Binding the exposed sheet of an RHS repeat protein

An open β-sheet poses an awkward chemical problem for a binder. Its nonpolar side chains must be covered without the help of a deep pocket, and the polar groups among them need either partners or continued access to water. The target here was an RHS repeat protein from Alphaproteobacteria, possibly a single domain of it, and the binder was a helical miniprotein of 75 residues.

Target sequence: MANKRITDLQAKTLPYAGGEVGVVDDGTTTYRADLRYWGLANAAMTYNPDGTMATLTKAGRTTTFTYTDGVLTGTSDGAVSRTFGYDGSGRMTSVTVS

Starting binder sequence: SKEADAGIARLEEMRKKGKDKYMAATAINIFGGLAKQSPVLAREFLEKLEKKGEKDPNLKLIFQVIKMPYDILFN

Folding the sequences together gives this model.
């Protein structure tokens, strides 16, 4: 029986229609995995007393959201910080990365 | 789903009521609430927000705010 490698497979053309699957292996069993569920499976969130989100944590990285009077002013994950600017009508108009 | 559609509609309603400055904080909370129910709902909300942002610079920036933690989740 000839071995099949992932590079032997035909590449699927974008865009994906949905329902596409990937392969996962845990060292014992190979499973099919629905690619639509790859996203947020291990995220944890915390909230400020006023109900706004304070942190989002995934894979050991925590993003902290900062607010002034209920208005989002920044995010930080320890490596990248962002500050958000607003115009006189209150619309977000800029993101400054530091 | 109707949950993701409702999230988008709430953001659009806030803009019509002149509450633009709270939209990013609200979008983050909508995302968090949907993520607690199902990762699929949270992803659908982000996808719909991304599509709306193609023609709306303010929604595009709001999408970018949420996209960073979302990109971490599937990189």
């Amino acid at each position: 029986m000839a071995n099949k490698r992932i590079t032997d497979l035909q590449a699927k053309t974008l865009p994906y229609a949905g329902g596409e699957v990937g392969v996962v292996d845990d060292g014992t069993t190979t499973y099919r995995a629905d690619l639509r569920y790859w996203g947020l499976a291990n995220a944890a969130m915390t909230y400020n007393p006023d109900g706004t989100m304070a942190t989002l944590t995934k894979a050991g990285r925590t993003t902290t959201f900062t607010y002034t009077d209920g208005v989002l002013t920044g995010t930080s994950d320890g490596a990248v910080s962002r500050t958000f600017g607003y115009d006189g009508s209150g619309r977000m108009t800029s993101v400054t990365v530091s | 789903s109707k949950e993701a559609d409702a999230g988008i509609a709430r953001l659009e309603e806030m803009r019509k009521k002149g509450k633009d400055k709270y939209m990013a904080a609200t979008a983050i909370n909508i995302f968090g609430g949907l993520a607690k129910q199902s990762p699929v709902l949270a992803r659908e909300f982000l996808e719909k927000l991304e599509k709306k942002g193609e023609k709306d610079p303010n929604l595009k920036l709001i999408f970018q705010v949420i996209k960073m933690p979302y990109d971490i989740l599937f990189n």

All structures and binding effects described here were computed, and confirming them would take experiments.

In the starting model, the binder's second and fourth helices made most of the interface. From the second, Ala24, Ala25 and Ile28 covered a patch formed by the target's Met53, Phe65, Tyr67 and Leu72. From the fourth, Leu61 and Val65 lay over the region around the target's Phe84 and Met92. Each variant was compared with the parent sequence, meaning the best design up to that point.

The first variant combined Y22A, A24E and L61E and was predicted to diminish binding greatly. No reliable bound arrangement emerged, so the explanation rests on the parent structure. There, the binder's Tyr22 lay against the target's Gly70 and Val71, Ala24 against Leu72, and Leu61 against Met92 and Thr93. Removing an aromatic ring while placing carboxylates on largely nonpolar surface probably cost both packing and hydration, although the share of each mutation is unknown.

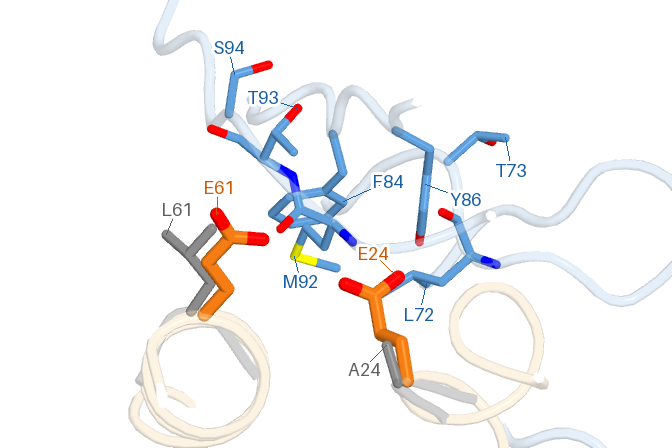
L61E and A24E laid onto the parent pose near target Leu72, Met92 and Thr93, with old side chains in gray, new ones in orange and target residues in blue. Each close-up shows one of several predicted models, with close polar atoms joined by dashes; the text follows the consensus of the predictions, so the two can differ.

With V65T and F74T, the modelled interaction was essentially unchanged. In the fourth helix, Thr65 kept valine's contacts with the target's Leu72 and Phe84 but lost Met92. Thr74 grazed the target's Lys58, whereas the phenylalanine had had no consistent partner. Threonine shares valine's branched shape, which may explain why its hydroxyl was tolerated.

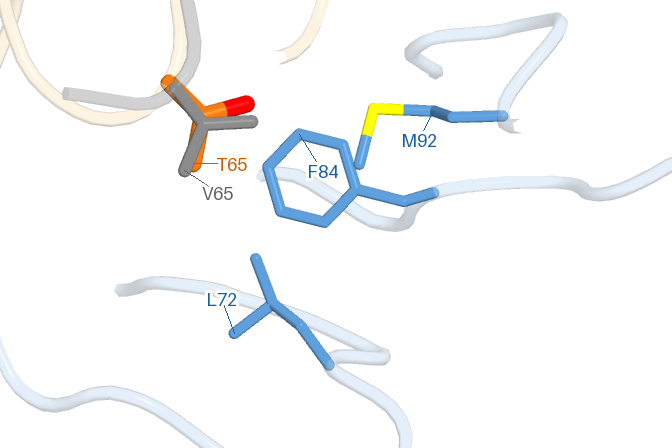
V65T beside target Leu72, Phe84 and Met92.

The pair A25V and R43F was predicted to destabilize the complex. Val25 retained the contact with the target's Tyr67 and also reached Thr52, while Phe43, in the third helix, lay against the target's Arg36, Tyr37 and Leu40, where arginine had made only glancing contact. However, the binder's Asn29 lost its hydrogen bond to the backbone of target Gly51. The bulkier valine, one helical turn away, may have disturbed it, but Phe43 could also have been responsible.

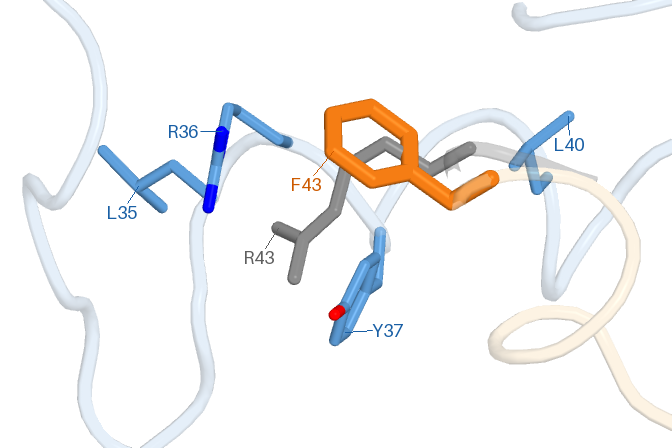
R43F beside target Arg36, Tyr37 and Leu40.

Introducing F31W and P57T made the modelled interaction stronger. In the second helix, Phe31 had touched the target's Leu40, and the larger tryptophan met Leu56 instead. The binder's Lys36 gained a hydrogen bond to target Tyr47, while its Val65 lost contact with target Leu72. Position 57 had no lasting target contact in either form, so any benefit from replacing proline was presumably indirect, perhaps through the start of the fourth helix. Both mutations entered the parent sequence.

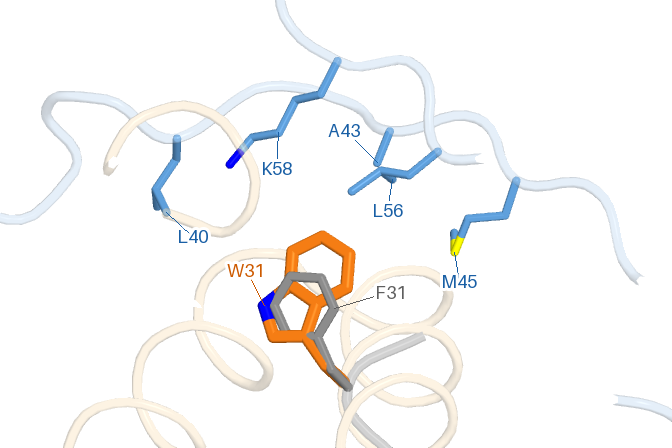
F31W among target Leu40, Met45 and Leu56.

R43K left predicted binding about where it was. In the new parent, Arg43 donated hydrogen bonds to the backbone of the target's Arg36 and Trp38 and touched Leu40. Lysine kept only the Leu40 contact, which suggests that those bonds offered little advantage over hydrogen bonds to water. Arginine was retained.

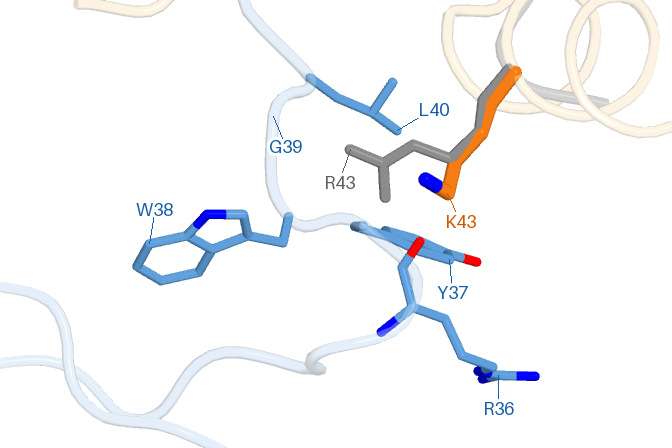
R43K near target Arg36, Trp38 and Leu40.

K2N, in the first helix, was predicted to boost binding. Neither lysine nor asparagine engaged the target consistently, and the contacts do not explain the gain. The mutation was carried forward.

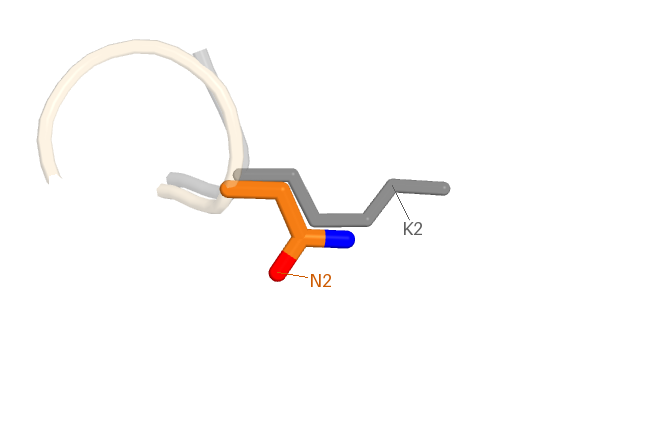
K2N, with no target residue near enough to be drawn.

The next variant, D20A with W31L and P39E, was predicted to stabilize the complex. Ala20 stayed against the target's Arg91 but no longer touched Gly90. Leu31 and Glu39 gave up their predecessors' contacts with target Leu56 and Leu40, respectively. In the fourth helix, meanwhile, the binder's Met68 reached target Phe65 and its Ile72 reached target Leu56. Shrinking residue 31 may have let that helix settle onto the sheet, and the tryptophan was evidently dispensable in this combination. The three mutations joined the parent sequence, in which the binder's Arg15 now lay near the similarly charged target Arg91.

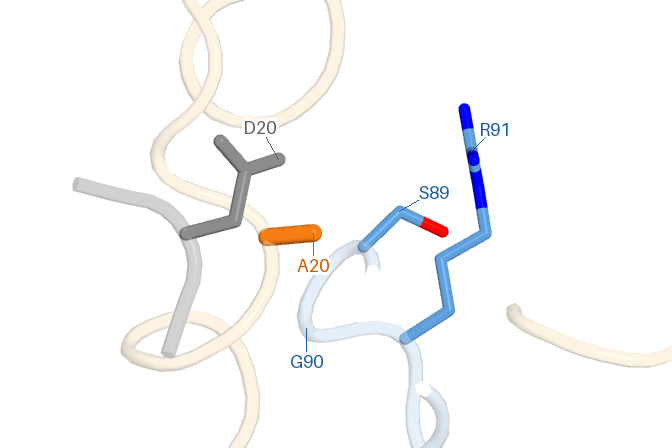
D20A beside target Ser89, Gly90 and Arg91.

R15K, A24Y and I28Q together made the modelled interaction far weaker, and the binder could not be placed with confidence. Lysine preserved the charge at position 15, so the other mutations were the likelier causes. Tyrosine demanded much more room than Ala24 had occupied against the target's Leu72, and glutamine put an amide where Ile28 had covered the target's Met53, Phe65 and Leu72. Both variants that enlarged Ala24 thus lost a defined pose, although neither tested it alone.

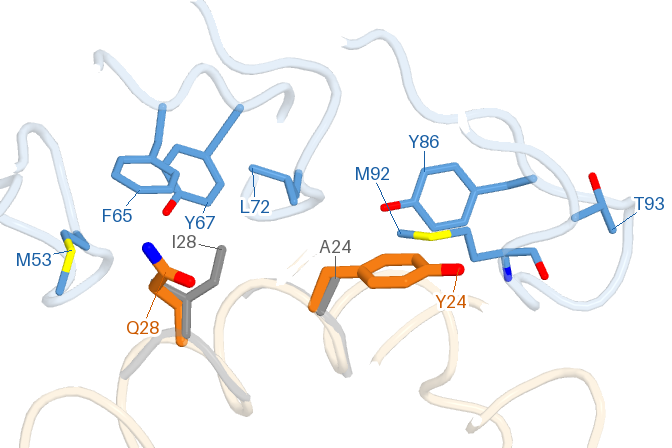
I28Q and A24Y laid onto the parent pose near target Met53, Phe65 and Leu72.

On its own, K21M was predicted to diminish binding. Like lysine, methionine lay against the target's Val71 and Gly90, and the hydrogen bond between its backbone and that of Gly90 survived. Yet the binder shifted, with its Met68 leaving target Phe65 and Thr75 and its Ile72 leaving target Leu56. Lysine may suit this edge of the site because its methylene groups provide packing while its charged tip can remain in water.

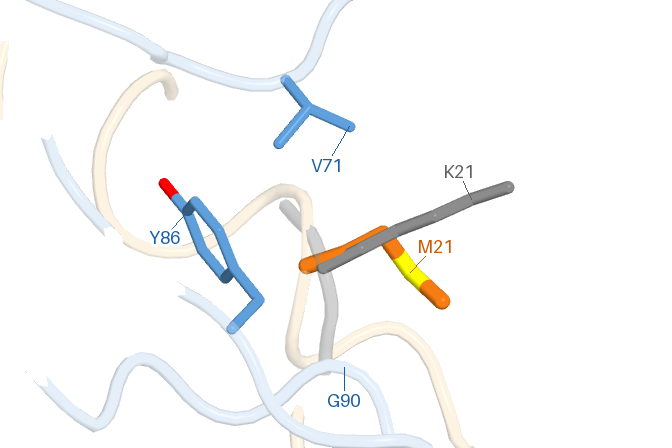
K21M near target Val71, Tyr86 and Gly90.

Combining K21F, Y22N and N58E was predicted to destabilize the complex severely. Phe21 kept the earlier contacts and extended to the target's Tyr86 and Ser89, but Asn22 only brushed Gly70 and Val71, which tyrosine had covered. Glu58 remained beside target Arg91 without forming a salt bridge, and the binder's Met68 again lost target Phe65 and Thr75. Losing the tyrosine ring was a plausible contributor, and the wider reach of Phe21 did not rescue the variant.

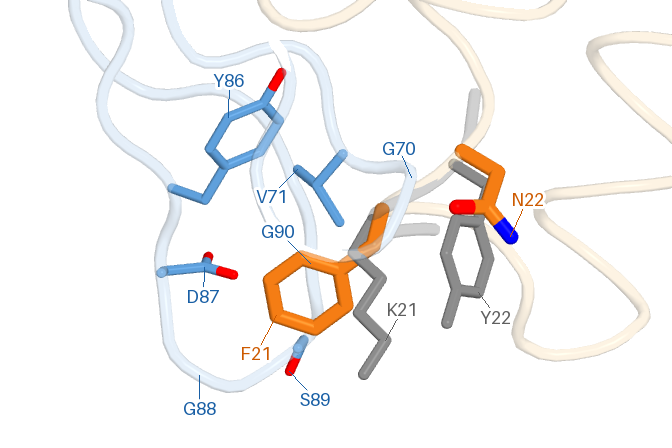
K21F and Y22N near target Gly70, Val71, Tyr86 and Gly90.

The modelled interaction became weaker with K21L, K36L and I72D. Leu21 added a contact with the target's Tyr86, while Leu36 stayed against Met45 but could not donate lysine's hydrogen bond to Tyr47. Asp72 abandoned isoleucine's packing against target Leu56 and Lys58 and formed a backbone hydrogen bond with Arg61. The binder moved, and its Glu39 paired with target Lys58. These new polar interactions apparently did not make up for what was lost.

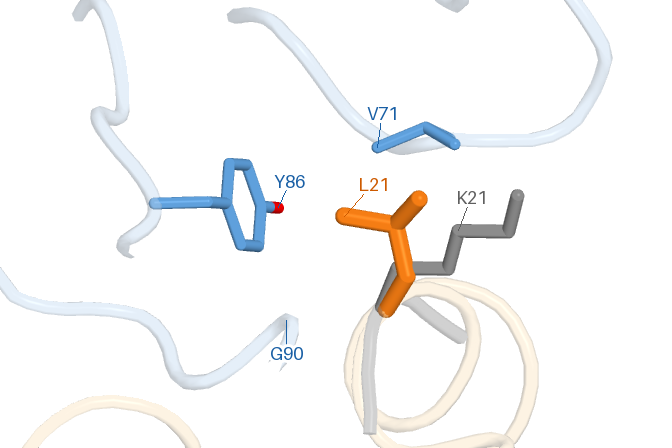
K21L near target Val71, Tyr86 and Gly90.

I28F had no appreciable effect on predicted binding. The ring covered the same target residues as isoleucine, Met53, Phe65 and Leu72, but the binder shifted. Its Ala24 and Ala25 lost contact with target Leu72 and Tyr67, and its Lys36 lost the bond to Tyr47, while its Glu39 gained hydrogen bonds to the backbone of target Gly39 and Leu40. The patch seemed to accept a larger hydrophobic group at the expense of neighbouring contacts, and isoleucine was kept.

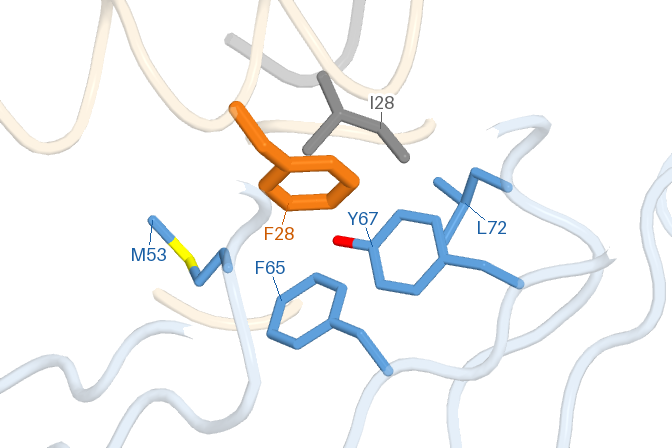
I28F among target Met53, Phe65, Tyr67 and Leu72.

A variant carrying K21Q, A25V and L61M was predicted to diminish binding. Gln21 preserved lysine's contacts, Val25 again reached the target's Thr52, and Met61 added Ser94 to the Met92 and Thr93 that leucine had touched. Farther along the fourth helix, however, Ile72 lost target Lys58, and Leu73 lost target Leu40 and Met45. Local gains may have come at the cost of seating the helix end. Every replacement of Lys21, and both uses of Val25, had now appeared in poorer variants.

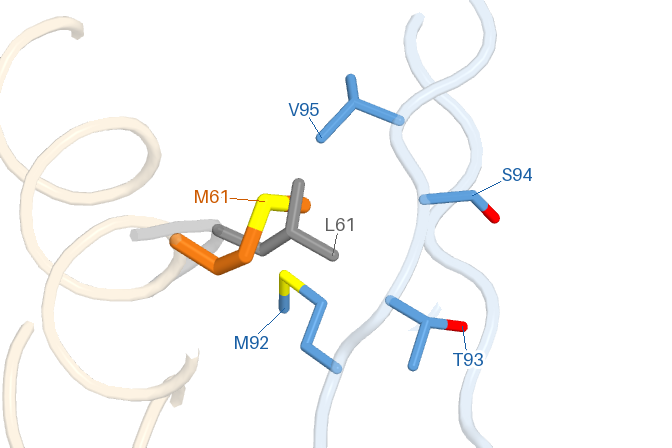
L61M along target Met92, Thr93, Ser94 and Val95.

V65I with M68D was predicted to destabilize the complex. Ile65 touched the target's Phe84 and Met92, as valine had. Asp68 formed a salt bridge with target Arg82 but surrendered methionine's contacts with Phe65 and Thr75. The pose shifted, the binder's Ile72 left target Leu56 and Lys58, and its Arg43 approached the positive charge of that same lysine. An exposed ion pair was probably a poor exchange for nonpolar coverage.

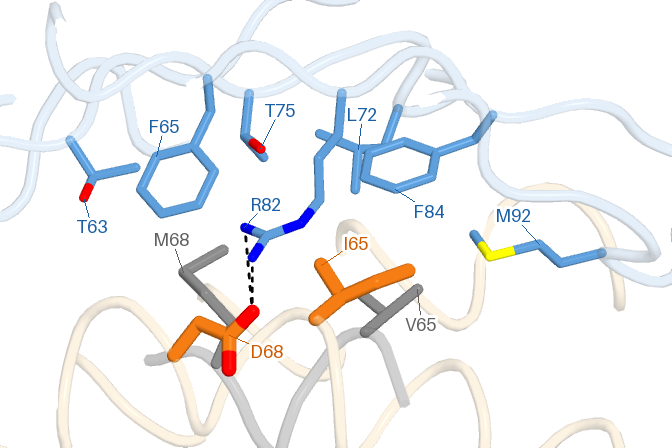
M68D and V65I near target Phe65, Thr75, Arg82 and Phe84.

V40G, in the third helix, left the modelled interaction about as strong as before. Neither residue had a persistent target partner. The binder nevertheless moved, bringing its Lys36 against target Tyr47 while loosening the contacts of its Met68 and Ile72. The gains and losses appeared to balance, and valine stayed.

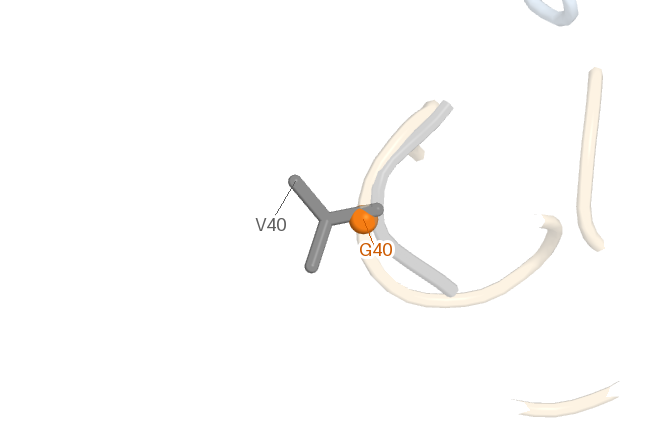
V40G with the old binder laid onto the new pose and no target residue close enough to be drawn.

R15E, V65I and P69I were together predicted to boost binding. Glu15 replaced the like-charge approach to the target's Arg91 with a salt bridge, and the binder's Asp56 also paired with that arginine. Ile65 kept target Phe84 and Met92, while Ile69 rested on target Phe65, which proline had only grazed and Met68 now relinquished. The binder's Asn58 also gained a hydrogen bond to the backbone of target Met92. Since V65I had appeared in a poorer variant too, the charge reversal and the proline replacement were the more likely sources of improvement, though neither was isolated. All three were retained.

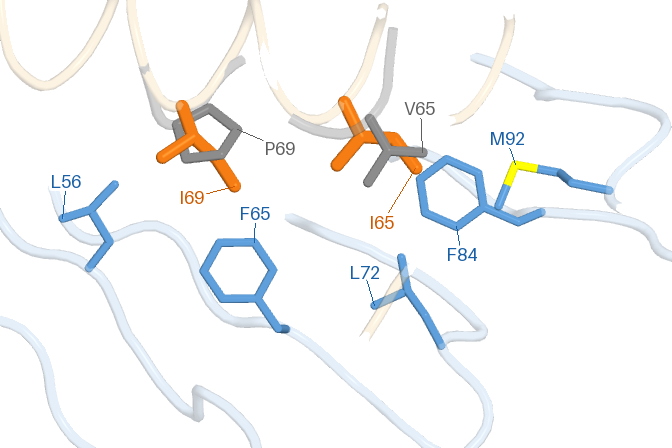
V65I and P69I near target Phe65, Phe84 and Met92.

This variant was the best overall. It differed from the start by K2N, R15E, D20A, F31L, P39E, P57T, V65I and P69I, had a confidently modelled interface, and was predicted to bind far more strongly.

Final binder sequence: SNEADAGIARLEEMEKKGKAKYMAATAINILGGLAKQSEVLAREFLEKLEKKGEKDTNLKLIFQIIKMIYDILFN

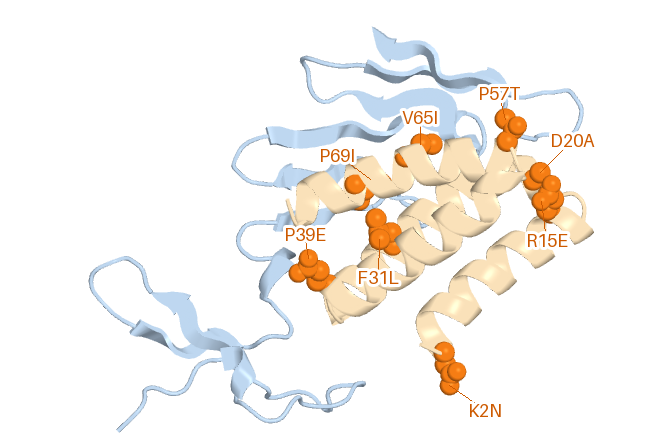
The final complex, with the target in pale blue, the binder in pale orange and the side chains that differ from the start as orange spheres.

Taken together, the predictions favored nonpolar coverage of the sheet by two helices. On the binder's second helix, this meant small residues at 24 and 25 against target Leu72 and Tyr67, a hydrophobic residue at 28 over target Met53 and Phe65, and tyrosine at 22 beside target Gly70 and Val71. On the fourth, it meant leucine at 61 and a β-branched residue at 65 around target Met92 and Phe84, followed by methionine at 68 and aliphatic side chains at 69, 72 and 73. Around this core, the models favored acidic partners for target Arg91, lysine at binder position 21, and hydrogen bonds from the binder's Asn29, Lys36 and Asn58. They argued against replacing Lys21, enlarging the two alanines, or putting carboxylates at binder positions 24, 61, 68 and 72, although only the first of these was tested alone. Extra contacts at one position were no guarantee of better predicted binding, particularly when the fourth helix lost its hold on the sheet.